A minibinder against a Bacteroidales aspartyl protease

A tyrosine on an exposed strand is the landmark of this site on a Bacteroidales aspartyl protease. Its ring offers a surface to pack against, its hydroxyl can form hydrogen bonds, and its backbone can pair with another strand. All structures and effects on binding described here are computed, not measured.

Target sequence: MRYLFPILFLLGISISSCNQAKDKYDPYNTGTSNDSTEITNSSYFEIDFKKTEANVKNIHVKLNDAIGYDALFDTGCSGMMISELEKAELLKSKTLTNADYVGESYVTLADGSVITHPVYNLRSVSVIDKNGITHTLNDIYVTVAENPEADVIIGNAVIDNLAKNSYTVDLKNKVIKFE

Starting binder, 77 residues: GSVSREEATVELPAPSGAFRYTIDITAVRDESGAISMEAFGPFDRGAEKSPEDIAVLREQSVEAVRRAFAALRRRLQ

Predicted structure:
Amino acid sequence: MRYLFPILFLLGISISSCNQAKDKYDPYNTGTSNDSTEITNSSYFEIDFKKTEANVKNIHVKLNDAIGYDALFDTGCSGMMISELEKAELLKSKTLTNADYVGESYVTLADGSVITHPVYNLRSVSVIDKNGITHTLNDIYVTVAENPEADVIIGNAVIDNLAKNSYTVDLKNKVIKFE
Amino acid sequence: GSVSREEATVELPAPSGAFRYTIDITAVRDESGAISMEAFGPFDRGAEKSPEDIAVLREQSVEAVRRAFAALRRRLQ
């Protein structure tokens, strides 16, 4: 069972619902990965989403070309978040290592105390569109929530890089259209 | 609301020696006057970070950042 604690707590206290590392900040990342999709896609594609019982939208993502997760699609979050559970699974897969540790994200709580979350570099974040085409973003910073039941969250750092101009949520057909 | 941005330099002890880094602080004053703060601090010192160094940096950095946030909050009031 996943807690919604990081989403609700961050929305009540922080500047954004998910405190995130600066998008794509990595002084060693000079450009594109060689593991991009083989097909140069048009700017348009569609991804299926599922609506959960909590009335939020999930999309399926694959991290580091290794493990798939149902992630919360959250435009109120600036970046990407996983829990200690997903971090542990990715470390066990050996596609995430301690060399990927970038630093820490800090946020104040309502009582003035400060919490911190580790920030790691994900080698890749991929989605598969309705036509079976893979769309991959490389070198994405992810914040790690301590609660192992926290959701995997896809925020604007991922969403805005999947879309070149806009995205549309089609509620009837349960797809997100990217263009 | 208003947004303030500031860099701060933080120095921490670590098992492999003293560690310095820069954090980027964002402070937002909402319409009620409440100030929320967040920061990101890459530990980009060029050296490989051991699990032990990571644990110490995480533990020690919270207090140092709390002091930086408190100082910025005082200046914004």

That tyrosine is Tyr106. The binder's third strand pairs with the target from Val102 to Thr108, and its helix lies alongside, reaching Tyr106, Val114 and Thr116. Mutated residues always belong to the binder, and their partners to the target. Each variant is built on and compared with the current lead, initially the starting design.

The first variant changes Glu38 to Gln and Phe40 to Ile. Glu38 only grazes the target, while Phe40 rests against Ala21, Tyr25, Val102, Val119 and Tyr141. Predicted binding is reduced. The binder shifts, and Gln38 hydrogen-bonds to Tyr28. Ile40 keeps Val119 and Tyr141 and adds Pro27 but loses the rest, suggesting that this hydrophobic patch suits a broad ring.

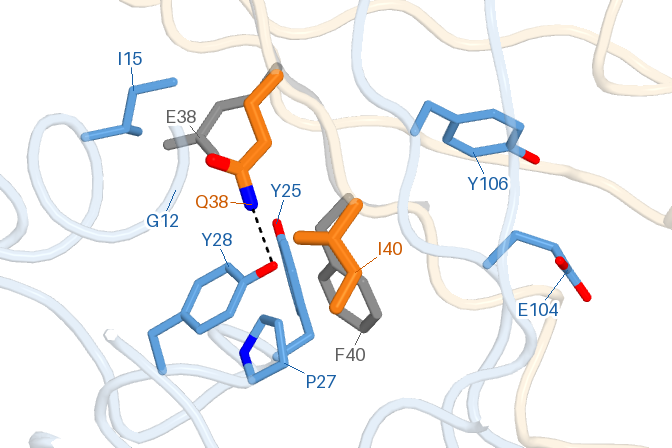
Phe40 to Ile and Glu38 to Gln near target Tyr25, Pro27 and Tyr28, with old side chains gray, new ones orange and target residues blue. Each close-up shows one of several predicted models, with close polar atoms joined by dashes; the description keeps to bonds found in a majority of the models.

Ala39 to Val and Phe43 to Leu alter two residues that pair backbones with the target, at Tyr106 and Val102 respectively. The modelled interface deteriorates. Leu43 keeps its pairing, but in the shifted pose Val39 and Met37 lose theirs. This fraying probably outweighs new hydrogen bonds from the following loop.

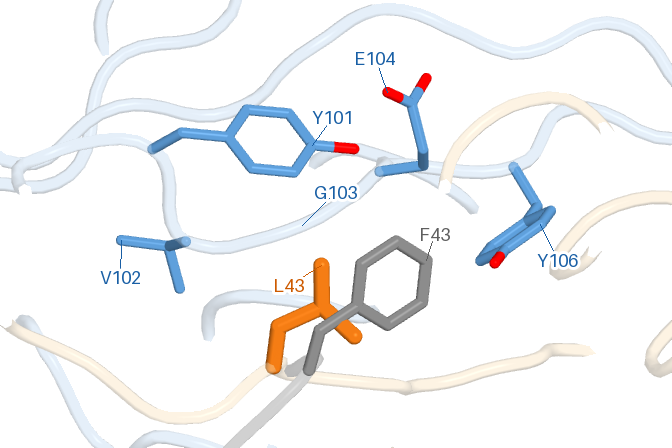
Phe43 to Leu beside target Tyr101, Val102 and Gly103.

Pro42 to Ala is combined with Arg58 to Glu. The proline lies against Tyr25, and the arginine touches Pro118 and forms a salt bridge with Glu104. Predicted binding is greatly improved, and this variant becomes the current lead. The contacts do not explain why: in the shifted pose Ala42 makes little contact, and Glu58 sits near the like-charged Glu104. Removing proline may relax the pairing strand, but neither mutation is tested alone.

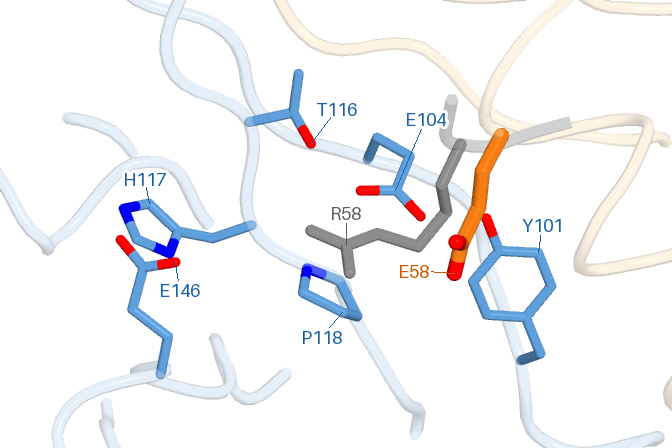
Arg58 to Glu near target Glu104 and Pro118.

Another variant carries Glu38 to Gln, Phe43 to His, Val62 to Pro and Arg66 to Lys. In the lead, Glu38 hydrogen-bonds to Ser14, Phe43 covers Tyr101 and Gly103, Val62 meets Thr116 and Arg66 brushes Val114. The result is a much poorer predicted binder. The pose moves, Gln38 lies against Gln20 and Val107, and His43 loses Gly103. Pro62 still reaches Thr116, but a proline lacks the amide hydrogen that a helix needs and may distort it.

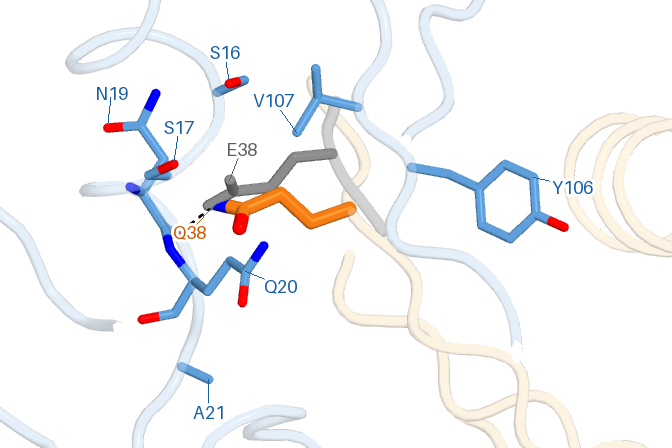
Glu38 to Gln near target Gln20 and Val107.

Glu38 to Tyr and Glu58 to Thr replace the acid bonded to Ser14 and the acid near Glu104. Predicted binding falls sharply, and no reliable arrangement of the complex emerges. Without contacts to inspect, the cause is open, though relieving the like-charge pairing is evidently not enough here.

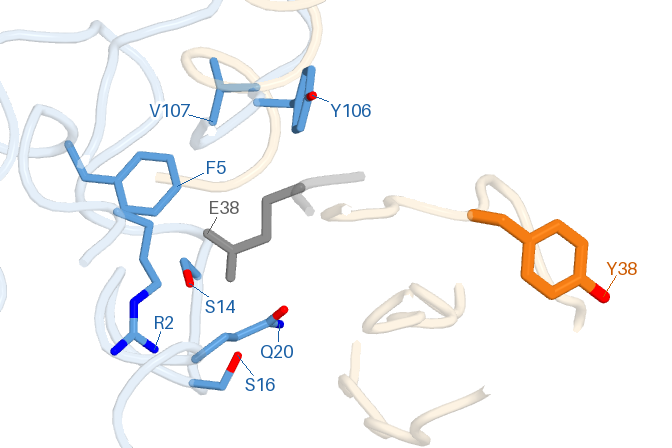
Glu38 to Tyr, overlaid on the lead's pose, near target Ser14, Gln20 and Val107.

Glu38 to Tyr appears again with Ala39 to Val, Phe43 to Tyr and Ile54 to Val. The old residues contact Ser14, Tyr106, Tyr101 and Asn98, respectively, among others. The modelled interface deteriorates severely, leaving the binder's placement uncertain. Several bulkier side chains on the pairing strand may be hard to accommodate.

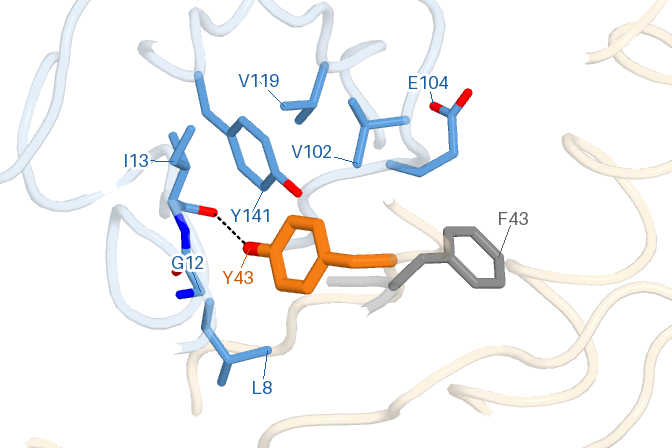
Phe43 to Tyr with target Val102, Glu104 and Val119.

Glu38 to Leu, Ala39 to Lys, Phe40 to Val and Ile54 to Gly are tried together. These positions hold Ser14, Tyr106, the patch around Val119, and Asn98 with Tyr101. This is a far poorer predicted binder, with no dependable pose. Shrinking residues 40 and 54 plausibly removes hydrophobic surface at two anchoring points.

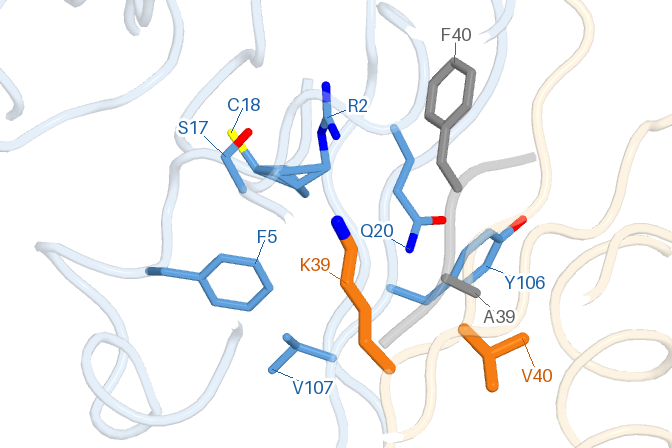
Phe40 to Val and Ala39 to Lys, overlaid on the lead's pose, with target Gln20, Tyr106 and Val107.

Thr22 to His and Ser50 to Asn affect a residue with no lasting contact and one that skims Asn98. Predicted binding is essentially unchanged, so the lead stays. Although the pose shifts, His22 only brushes Tyr3 and Asn50 still skims Asn98, as befits peripheral positions.

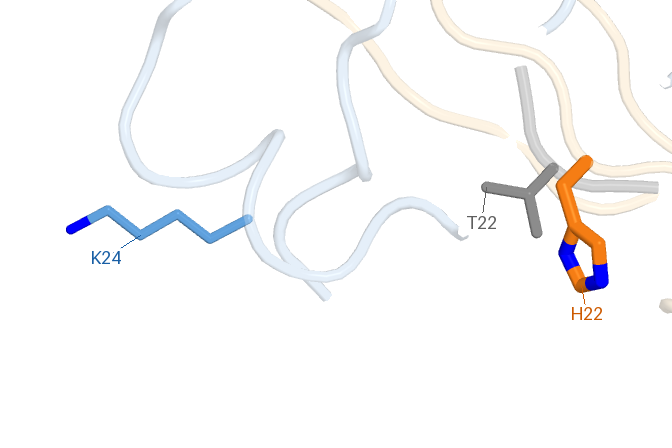
Thr22 to His with target Lys24.

Tyr21 to Asp is paired with Val62 to Ile. The binder's tyrosine packs against and hydrogen-bonds to Tyr106, while the valine touches Thr116. Predicted binding is reduced. Ile62 adds Val114, but Asp21 loses hold of the target, and the shifted Ile54 leaves Asn98. A short, charged side chain may be a poor neighbour for the ring of Tyr106.

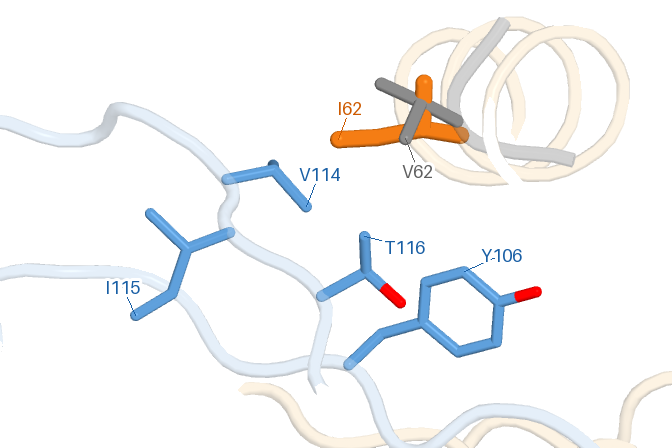
Val62 to Ile near target Tyr106, Val114 and Thr116.

Glu7 to Arg and Arg45 to Glu exchange charges at two positions without persistent target contacts. The modelled interface improves, making this the current lead. Arg7 merely grazes Tyr25 and Glu45 stays clear of the target, so direct contacts do not account for the gain.

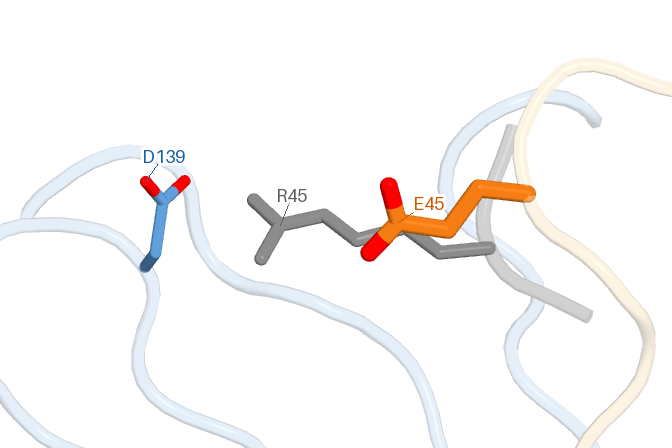
Arg45 to Glu with target Asp139.

Asp24 to Trp and Met37 to Asn replace a residue just touching Tyr25 and one whose backbone hydrogen-bonds to Thr108. Predicted binding is greatly reduced, and the complex cannot be placed with confidence. Asparagine's low preference for strands could loosen the pairing, or the bulky tryptophan could interfere.

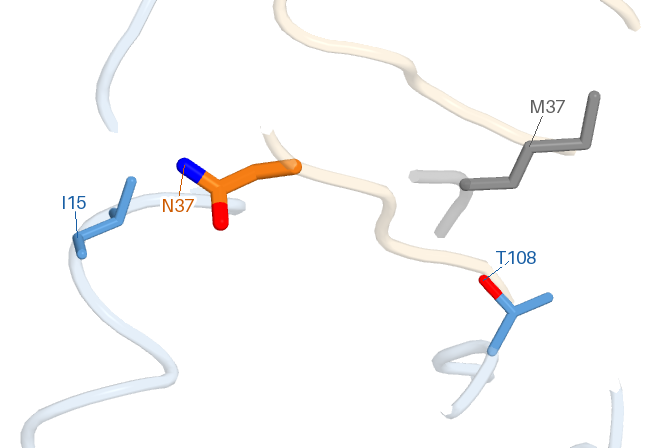
Met37 to Asn, overlaid on the lead's pose, with target Ile15 and Thr108.

Met37 to Val and Ala39 to Ile put branched side chains on the residues paired with Thr108 and Tyr106. The modelled interface deteriorates markedly. Ile39 keeps its contacts, but Val37 hardly reaches Thr108, and the binder's Phe69 loses Tyr106 and Val114. Extra bulk near the backbone may pry this end of the interface apart.

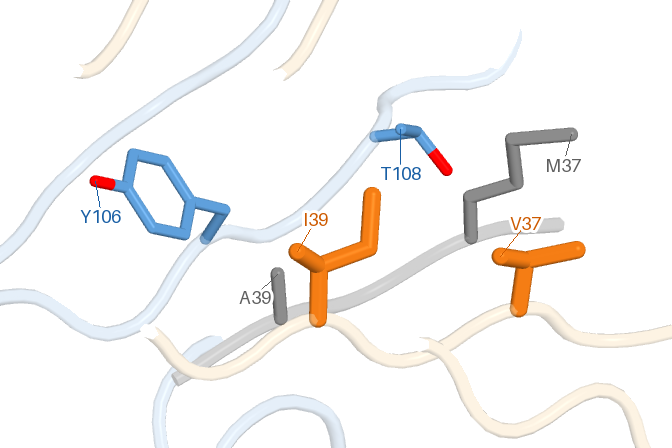
Ala39 to Ile and Met37 to Val beside target Tyr106 and Thr108.

The next variant combines Glu38 to Ser, Pro51 to Ala, Glu58 to Arg and Val62 to Leu. In the lead, Glu38 lies on Val107, Pro51 skims Asn98, Glu58 is near Glu104 and Val62 touches Thr116. It is a better predicted binder and takes over as the current lead. Ser38 and Ala51 make only light contact, while Arg58 restores the salt bridge with Glu104 and Leu62 spans Tyr106, Val114 and Thr116. Charge pairing and fuller packing are plausible contributors, though the earlier gain with Glu58 shows that the salt bridge is dispensable.

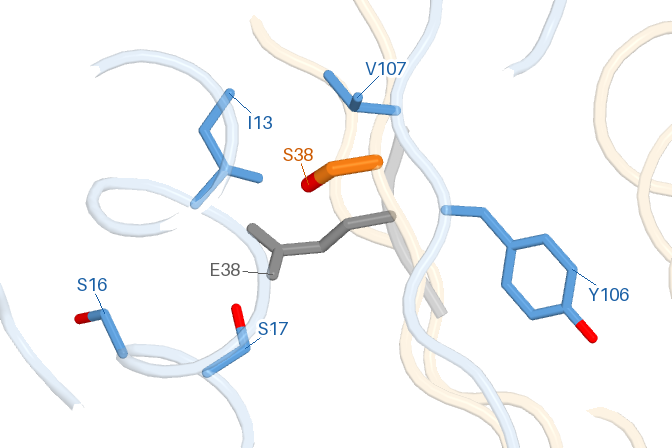
Glu38 to Ser near target Ile13, Tyr106 and Val107.

Ala42 to Pro and Ile54 to Pro change a strand residue now resting on Tyr25 and a helix residue resting on Asn98 and Tyr101. Predicted binding drops steeply. The binder moves, Pro54 loses contact, and Tyr21 and Ala39 no longer pack against Tyr106. Proline at 42 again accompanies the poorer prediction, but disturbance of the helix could equally be responsible.

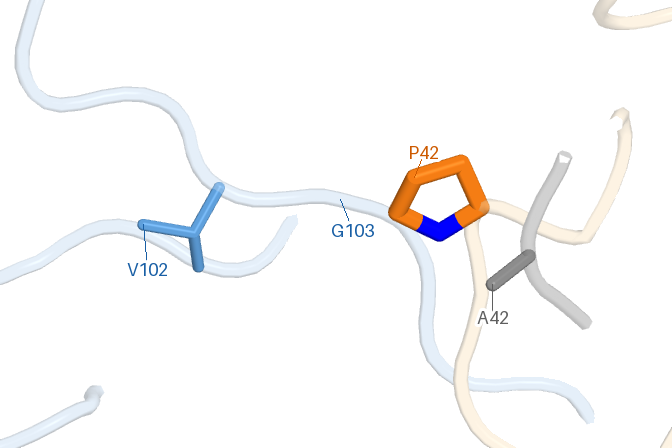
Ala42 to Pro near target Val102 and Gly103, with the old binder overlaid on the new pose.

Arg7 to Ala and Tyr21 to Ile remove a slight contact with Tyr25 and the ring that hydrogen-bonds to Tyr106. Predicted binding is about the same, and the lead is retained. Ala7 makes no stable contact and Ile21 only brushes Tyr106. The hydrogen bond thus appears optional in this design, and the earlier loss with Asp21 may reflect its charge.

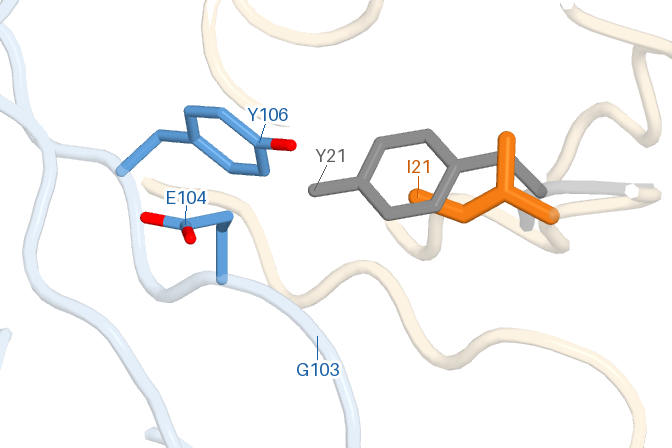
Tyr21 to Ile near target Tyr106.

Arg7 to Glu, Ser38 to Glu, Ala42 to Arg and Glu59 to Pro come together. Arg7 and Ala42 touch Tyr25, Ser38 lightly meets Ile13, Tyr106 and Val107, and Glu59 has no regular partner. The modelled interface neither improves nor deteriorates appreciably, and the lead stands. Glu38 hydrogen-bonds to Tyr25, Arg42 grazes Val102 and Gly103, and Pro59 remains out of contact. These positions seem tolerant, although opposing effects could cancel.

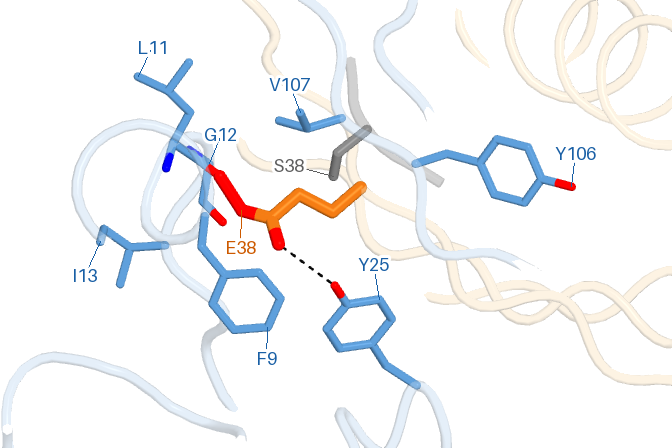
Ser38 to Glu near target Tyr25 and Val107.

The best design overall is therefore the lead that introduced Leu62, a far better predicted binder than the start, with a confidently modelled interface. It carries Glu7 to Arg, Glu38 to Ser, Pro42 to Ala, Arg45 to Glu, Pro51 to Ala and Val62 to Leu, with the original Arg58 restored.

Final binder: GSVSRERATVELPAPSGAFRYTIDITAVRDESGAISMSAFGAFDEGAEKSAEDIAVLREQSLEAVRRAFAALRRRLQ

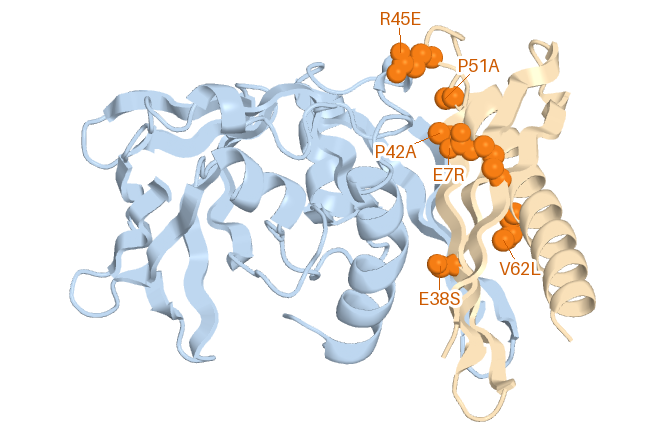
The final complex, with the target pale blue, the binder pale orange and side chains that differ from the start as orange spheres.

The predictions favor a binder strand that pairs with the target's Val102, Glu104, Tyr106 and Thr108 through positions 43, 41, 39 and 37. Along it they favor methionine at 37, a small alanine at 39, and phenylalanines at 40 and 43 to cover the Val119 patch and Tyr101. On the helix, the favored arrangement has Ile54 against Asn98 and Tyr101, Arg58 opposite Glu104, and hydrophobic Leu62, Val65 and Phe69 over the surface formed by Tyr106, Val114 and Thr116. Position 21 accepts tyrosine or isoleucine, and 38 serine or glutamate.

Because mutations were always combined, the cautions are inferences. The predictions disfavor proline at 42, 54 or 62, larger side chains at 39, smaller aliphatic ones at 40, aspartate at 21, and changes that loosen the backbone pairing with Thr108.